# Fitting a nanobody to bacterial cytidine deaminase

Let us begin with a lysine. It sits on a helix of our target, bacterial cytidine deaminase, a positive charge among leucine, valine and phenylalanine neighbors. We will change a nanobody that covers this patch and compare each variant with the parent, the best design up to that point. All structures and effects on binding here are computed estimates, and none has been tested experimentally.

Here is the target: MEISEIDLQLVKAAFKALENSYSPYSRFKVGAAVRSIDGSVFTGCNVENASYGLTICAERNAVYNMVTEGKSKIEAVAVVVDGGKIVTPCGACRQVIREFADDDCPIICSSGGDFHIFRLGQLLPDSFNPSSLQ

And here is the starting nanobody: QVKLQESGGGLVQPGGSLRLSCASSVPLSSFFFMGWYRQAPGKQRELVAGINSSGITAYADSVKGRFTISRDDAKNTVFLQMNSLTTEDTAVYYCNALKISGGRMHEYWGQGTQVTVSS

A model of the two together, with the target as the first chain:
């Protein structure tokens, strides 16, 4: 059971992004970081809206930042919250990640006291993906 | 106040072994991740090994198979067993711990302990 130094740094980046969470309605701060295959790191935090359906999760913000900077292949993802139980990405976020990542992509989740590593294929088995539109 | 105290450094011949200890003034369960960095003269500080409370470890590639990190929660102590040492392992070794509190990551360092591998 092993984590690389670059994955540990990814988790640290996610926690820094969490500090900027805009979550006045839920008070639930989430941070995320994605690493592209070229080693570049992109972060996001959850940004809530009074119209709750317009809330954007930390993971999606991180992925969109990556794509905006011209990268489209995810090597690893970190998702962190401050305290409580470990939280994995919601279903929508899993699908957004899957667009740019393989089933083997590690999803590192932490609540600040510990962390767990999942594979994307564990969290979203038999997923709808780009090849589904062939 | 979190305090980290290293011990076990010293002079050793190539091929030898050392065991470093890092005692914490607080329970190890309060840390997200804990371990060891090292800094050789003229080089940047680099991760050597780390461990969390569920037994997930990290190792630098240069030490895999030779170094083993472990923890004793009852003694609030993390250990680094260093085997098959070479002169490239000569450095100051620092205990490091990461704690998440109040939505912020806090980083703590020990004072460092010298490891010298020399014939």
């Amino acid at each position: 059971m092993e984590i690389s130094e670059i994955d540990l740094q990814l988790v640290k980046a996610a926690f820094k992004a969490l500090e900027n969470s805009y979550s006045p309605y839920s008070r639930f701060k989430v941070g995320a970081a994605v690493r592209s295959i070229d080693g570049s790191v992109f972060t996001g935090c959850n940004v809530e809206n009074a119209s709750y359906g317009l809330t954007i999760c930390a993971e999606r913000n991180a992925v969109y930042n990556m794509v905006t900077e011209g990268k489209s292949k995810i090597e690893a993802v970190a998702v962190v919250v401050d305290g409580g139980k470990i939280v994995t990405p919601c279903g929508a976020c899993r699908q957004v990640i899957r667009e740019f990542a393989d089933d083997d992509c590690p999803i590192i989740c932490s609540s600040g006291g510990d962390f767990h590593i999942f594979r994307l294929g564990q969290l979203l088995p038999d997923s709808f993906n780009p090849s589904s539109l062939q | 106040q979190v305090k980290l105290q290293e011990s076990g450094g010293g002079l050793v011949q190539p091929g030898g072994s050392l065991r470093l200890s890092c005692a914490s003034s607080v329970p190890l369960s309060s840390f997200f991740f804990m371990g060891w960095y090292r800094q050789a003269p003229g080089k940047q500080r680099e991760l050597v090994a780390g461990i969390n409370s569920s037994g997930i470890t990290a190792y630098a590639d240069s030490v895999k198979g030779r170094f083993t990190i472990s923890r004793d929660d009852a003694k609030n102590t993390v250990f680094l067993q260093m085997n098959s040492l070479t002169t490239e392992d000569t450095a100051v070794y620092y205990c490091n711990a990461l704690k998440i509190s109040g939505g912020r990551m806090h980083e703590y360092w020990g004072q460092g302990t010298q490891v010298t591998v020399s014939s």

Numbering is sequential along each chain, with no antibody scheme. Our lysine is target K12, met by L98, M105 and E107 of the binder's CDR3. In CDR1, F32 and F33 cover hydrophobic target residues including L8, F15 and F115. CDR2 follows the target's N-terminus, where binder T57 pairs its backbone with those of M1 and I3.

## S54N/R104L

We start with S54N/R104L, which ranks worse than the parent. In CDR2, N54 keeps serine's hydrogen bond to target D114 and adds some packing there. In CDR3, L104 rests against target E19, as arginine does. Removing a positive charge beside that glutamate may cost something, but the contacts offer no clear explanation.

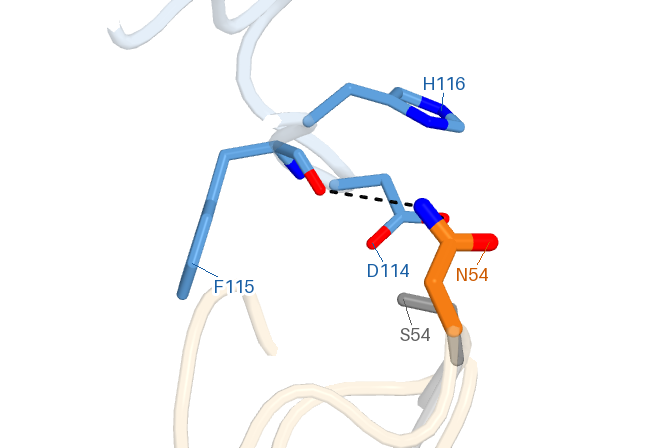
S54N is shown with the old side chain in gray, the new one in orange, and target D114, F115 and H116 in blue. In every panel, a dashed line is a polar contact in that particular model; some don't hold up in repeat predictions, and the text doesn't count them.

## F31Q/I56R

With F31Q/I56R, the modelled interface deteriorates sharply, and the nanobody can no longer be placed reliably. Binder F31 has no consistent target contact in the parent, whereas I56 nestles against M1, E2, I3 and F115. A long, charged arginine in that largely hydrophobic spot is the likelier problem, although we cannot separate the two replacements.

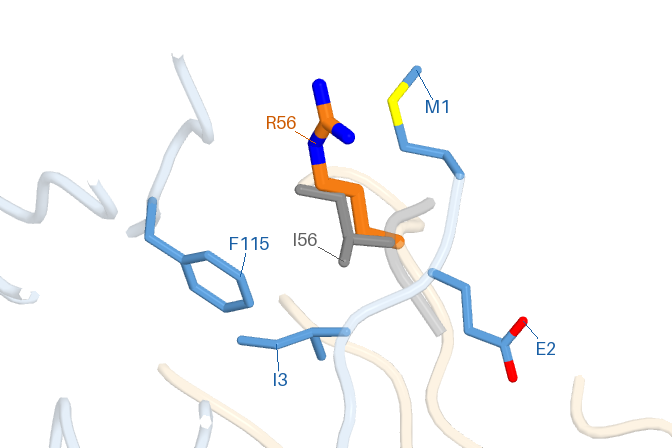
I56R, laid onto the parent's pose, appears with target M1, E2, I3 and F115.

## F32Y/G103R

F32Y/G103R is computed to be unfavorable. Binder Y32 still touches target V11, F15 and F115 and gains a hydrogen bond to S110. In CDR3, R103 trades glycine's backbone hydrogen bond to target D82 for a salt bridge, but also approaches the positive K29. Repulsion there, or the cost of burying the tyrosine hydroxyl, may outweigh the new bonds.

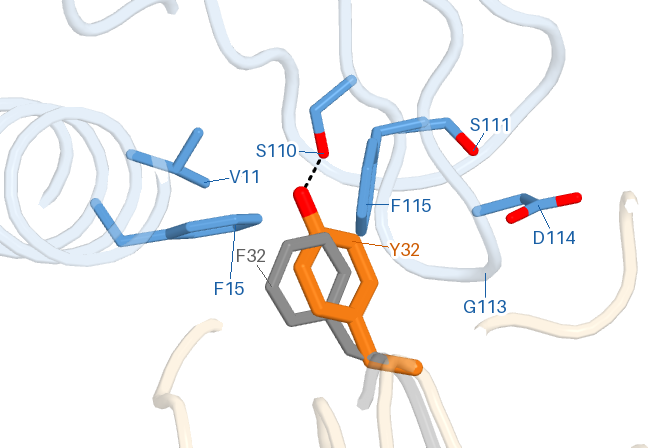
F32Y is drawn among target V11, F15, S110, D114 and F115.

## N52S

The single replacement N52S is predicted to be advantageous. Asparagine at this CDR2 position only grazes target D114 and F115, while serine settles against F115. The shorter side chain plausibly lets the loop fit more closely beside the aromatic ring. We carry S52 forward in the new parent.

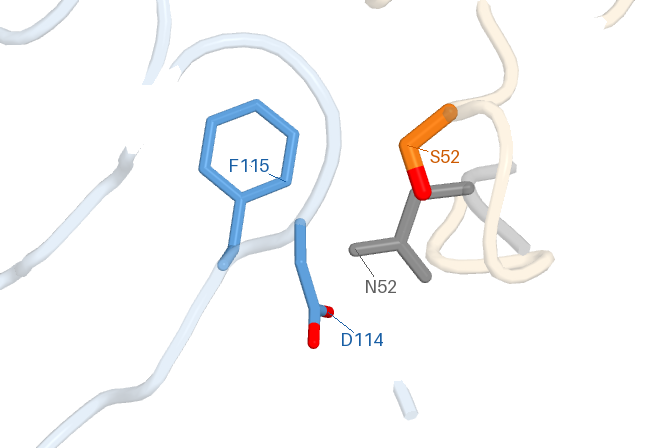
N52S is shown beside target D114 and F115.

## F33I/S52A/S53G/M105L

For F33I/S52A/S53G/M105L, the modelled interaction gets weaker. Binder I33 retains target L8 and F115, A52 retains F115, and L105 keeps the contacts that methionine now makes with F15, K16 and E19. The visible losses are in CDR2: G53 lacks serine's hydrogen bond to the target G113 backbone, and I56 leaves E2. A looser loop could be responsible, but no replacement is isolated.

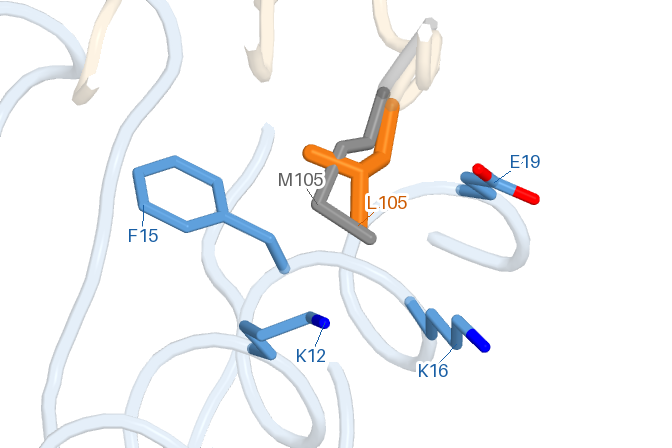
M105L appears with target K12, F15, K16 and E19.

## F32I

On its own, F32I ranks worse. The binder's phenylalanine spans target F15, G112 and F115. Isoleucine keeps F15 and G112 and picks up G113, but no longer reaches F115. In this parent, the smaller side chain apparently fails to make up for the ring's packing.

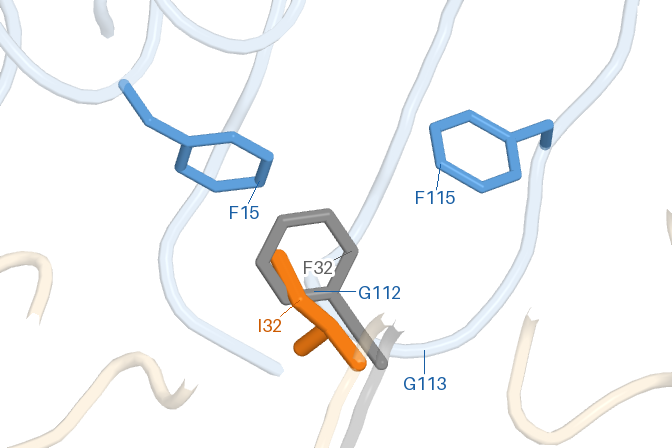
F32I is shown with target F15, G112, G113 and F115.

## F32I/I56V/L98D/M105Y

Now take F32I/I56V/L98D/M105Y: the modelled interface improves. Where binder L98 simply leans on target K12, D98 forms a salt bridge. Y105 lies against F15 and K16, V56 holds M1, I3 and F115, and I32 again gives up F115. The unchanged binder F33 spreads onto V11, K12 and F15, while hydrogen bonds to target G113, D82 and E19 drop out.

Pairing the lysine's charge is an attractive explanation, though the gain belongs to the combination. Notice that it includes a replacement that is unfavorable alone. All four enter the parent.

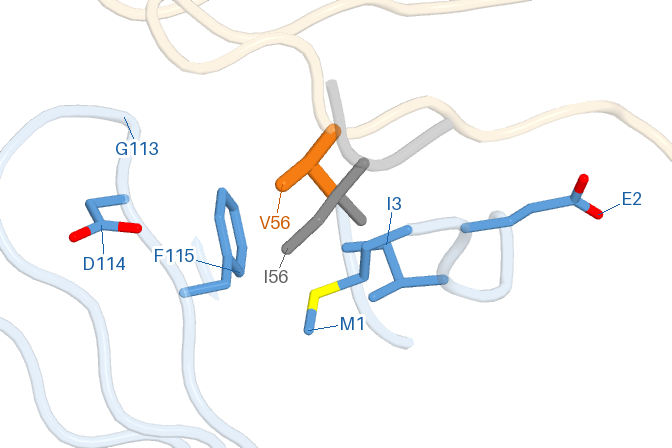
I56V is drawn near target M1, E2, I3 and F115.

## A58L/G103Y

A58L/G103Y is predicted to be severely damaging. In CDR2, L58 adds target E5 to alanine's contacts with I3 and L8, and in CDR3, Y103 presses against K29. Elsewhere, binder F33 loses K12 and F15, and N96 loses its hydrogen bond to K12. Extra bulk at the edges may lever the center out of position.

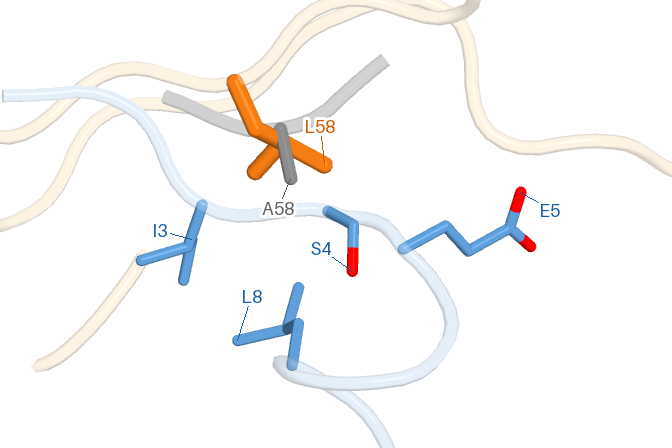
A58L appears alongside target I3, S4, E5 and L8.

## T57R/G103R/R104M/Y105M

The variant T57R/G103R/R104M/Y105M ranks far worse. Binder R57 preserves the backbone pairing with target M1 and I3. R103 meets K29, M104 meets E19, and M105 takes over tyrosine's contacts with F15 and K16, adding a backbone bond to E19. However, binder F33 loses V11, N96 loses its bond to K12, and E107 loses a salt bridge to K16. This suggests that the altered CDR3 sits less well along the helix.

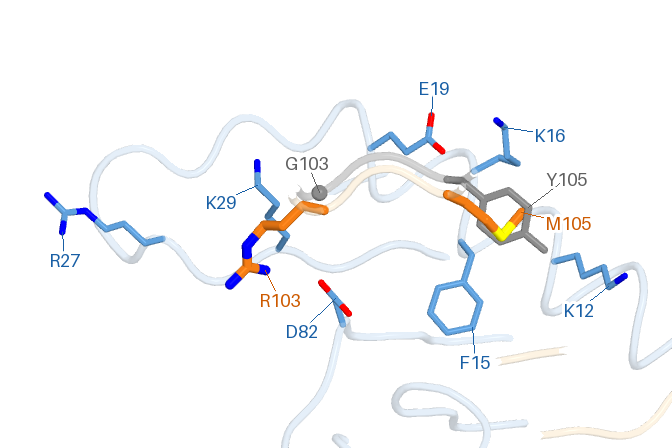
Y105M and G103R are shown with target K12, F15, K16, E19, K29 and D82.

## V56N

V56N is computed to be unfavorable. The binder's asparagine gains a hydrogen bond to the target M1 backbone and still touches M1 and F115, but loses valine's contact with I3. Binder Y37 also gains a bond to Q9. Since this replacement comes alone, we can reasonably infer that nonpolar packing at position 56 is worth more than the added polar bonds.

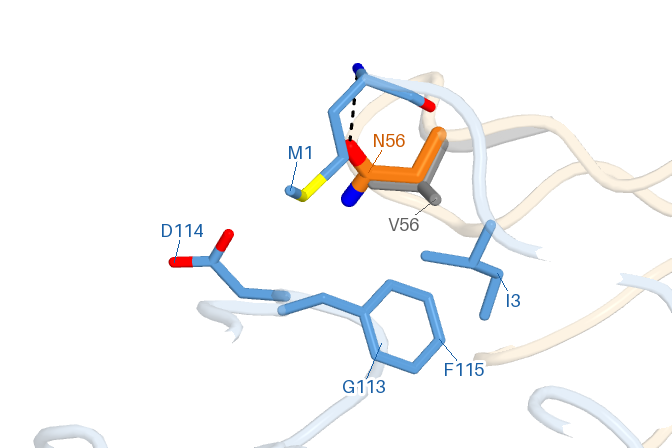
V56N is drawn with target M1, I3 and F115.

## Y59R/R104A

Y59R/R104A is predicted to be tolerated, with essentially no change, so the parent stays. In CDR2, R59 turns tyrosine's packing against target E2 into a salt bridge, but framework K64 loses its own bridge to E2. One pairing seems merely to replace another. Binder position 104 only brushes E19, whether arginine or alanine.

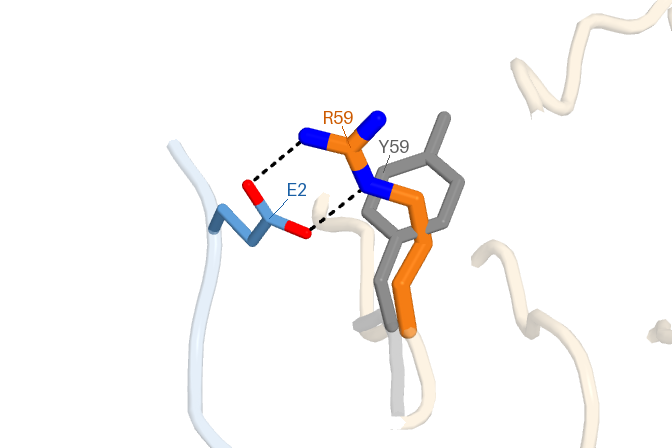
Y59R is shown next to target E2.

## I32V/Y59E

The modelled interface deteriorates with I32V/Y59E. Binder V32 keeps target G112 but falls short of F15, and neighboring F33 loses V11. Meanwhile, E59 puts a negative charge beside target E2, where tyrosine offers neutral packing. Repulsion is a plausible cause, though this pair does not isolate it.

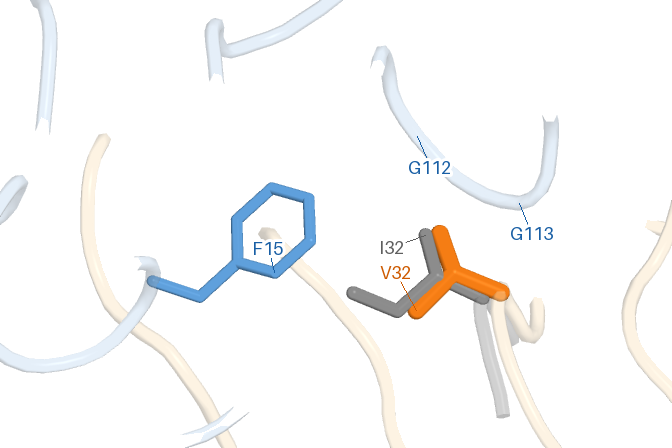
I32V appears with target F15, G112 and G113.

## F33R/S52T/V56P/A58Q

F33R/S52T/V56P/A58Q is computed to be strongly unfavorable, and no dependable binding arrangement emerges. In the parent, F33, V56 and A58 cover a hydrophobic stretch including target I3, L8 and F115, while S52 bonds to the G113 backbone. Arginine and glutamine probably suit that stretch poorly, and proline may distort CDR2, but we have no trustworthy new contacts to check.

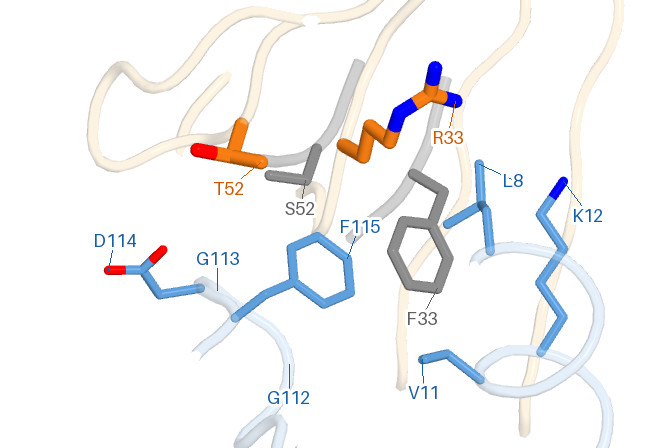
F33R and S52T are drawn with target L8, V11, K12, G113 and F115.

## I32E/R104K

I32E/R104K ranks about level with the parent, which we keep. Binder E32 touches target G112 but loses F15, and F33 loses V11. K104, like arginine, hardly reaches E19, while G103 regains its backbone bond to D82. The same packing losses occur in I32V/Y59E, which makes E59 the stronger suspect in that variant.

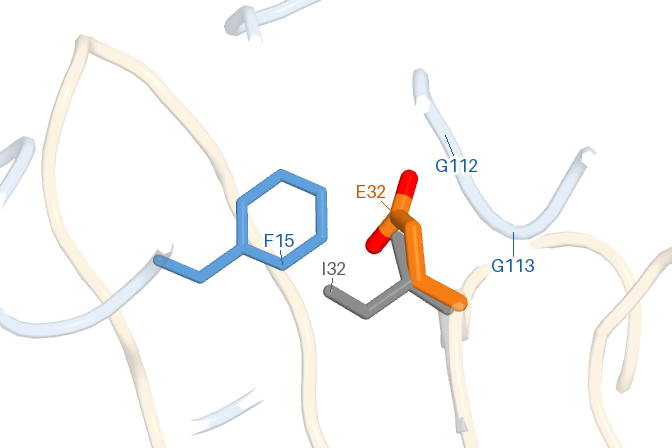
I32E is shown beside target F15, G112 and G113.

## F33I/S54H

With F33I/S54H, the modelled interaction gets stronger. Binder I33 keeps target L8 and K12 while giving up V11, F15 and F115. H54 exchanges serine's hydrogen bond to the G113 backbone for packing against G113, and stays against D114. Framework L47 gains L8 and Q9, so a smaller residue 33 may let the helix settle toward the framework. F33I also appears in an earlier losing combination, so its value may depend on context. Both replacements go forward.

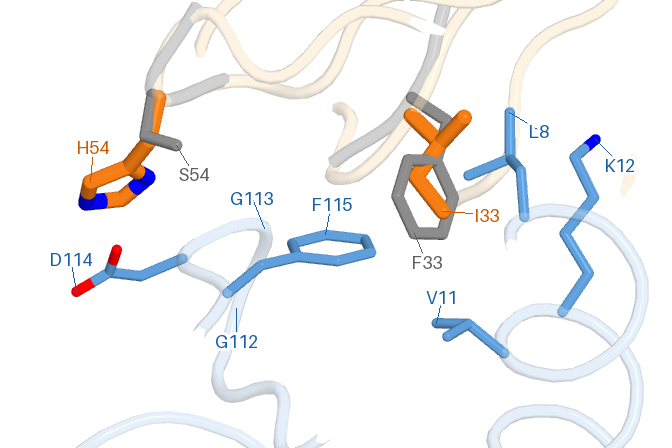
F33I and S54H appear with target L8, V11, K12, G113, D114 and F115.

## I33V/H54M/D98E/I100V

Next, I33V/H54M/D98E/I100V is predicted to be damaging. Binder V33 still meets target L8 and K12, M54 meets G113 and D114, and V100 meets F15 and D82. E98 keeps the salt bridge to K12 and adds packing. With every partner retained, the contacts do not explain this result.

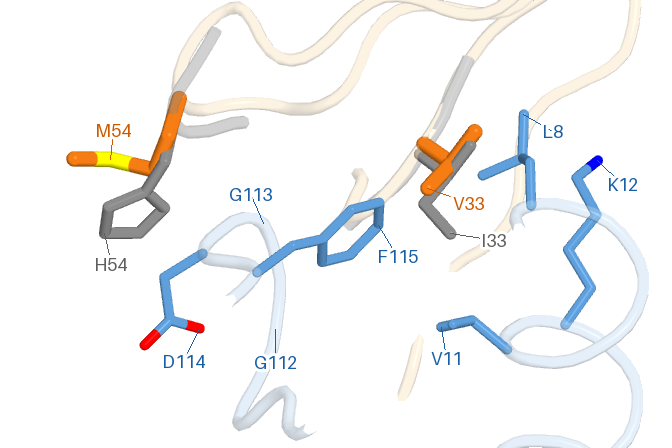
I33V and H54M are shown with target L8, K12, G113 and D114.

## V56L/Y105G

Under V56L/Y105G, the modelled interface deteriorates greatly. Binder L56 touches the same target residues as valine: M1, I3 and F115. G105 keeps a backbone hydrogen bond to E19 but loses all of tyrosine's packing against F15, K16 and E19, and I33 slips off K12. Removing the ring, and perhaps making CDR3 more flexible, is the likelier cause.

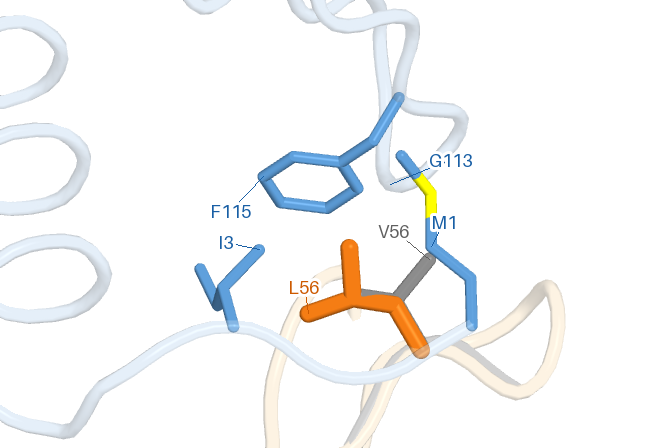
V56L is drawn among target M1, I3, G113 and F115.

## What this target wants from a binder

The best design carries F32I/F33I/N52S/S54H/I56V/L98D/M105Y. It ranks far better than the start, and its interface is predicted with confidence.

Here is its sequence: QVKLQESGGGLVQPGGSLRLSCASSVPLSSFIIMGWYRQAPGKQRELVAGISSHGVTAYADSVKGRFTISRDDAKNTVFLQMNSLTTEDTAVYYCNADKISGGRYHEYWGQGTQVTVSS

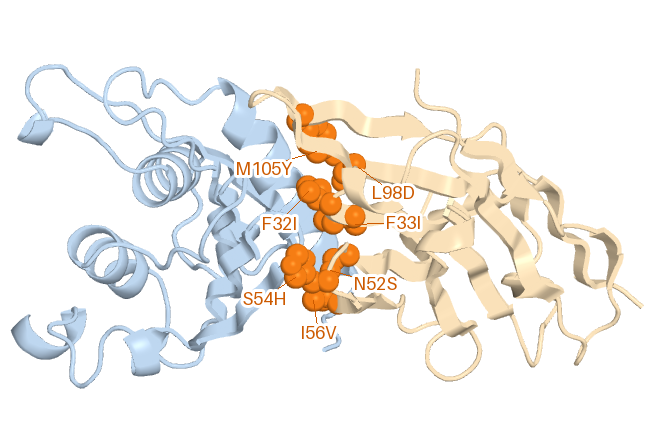
The final complex shows the target in pale blue and the binder in pale orange, with side chains that differ from the start as orange spheres.

We come back to our lysine. The predictions favor surrounding target K12 with polar partners: a salt bridge from binder D98 and hydrogen bonds from Y37 and N96. Around it, they favor hydrophobic cover, with I33 and L47 on target L8, I32 and I100 on F15, and an aromatic Y105 along F15, K16 and E19.

In CDR2, the models prefer a small serine at 52, a compact nonpolar residue at 56 and alanine at 58, alongside the backbone pairing of T57 with the target's N-terminus. H54 fits against target G113 and D114, and framework K64 pairs with E2. Positions 32 and 104 appear more forgiving in the later parent.

The predictions argue against polar or charged residues at 56, bulk at 58 or 103, an acid at 59, and loss of the ring at 105. Most of these lessons come from combined replacements, so they are less certain than the two supported directly by single ones: serine over asparagine at 52, and valine over asparagine at 56.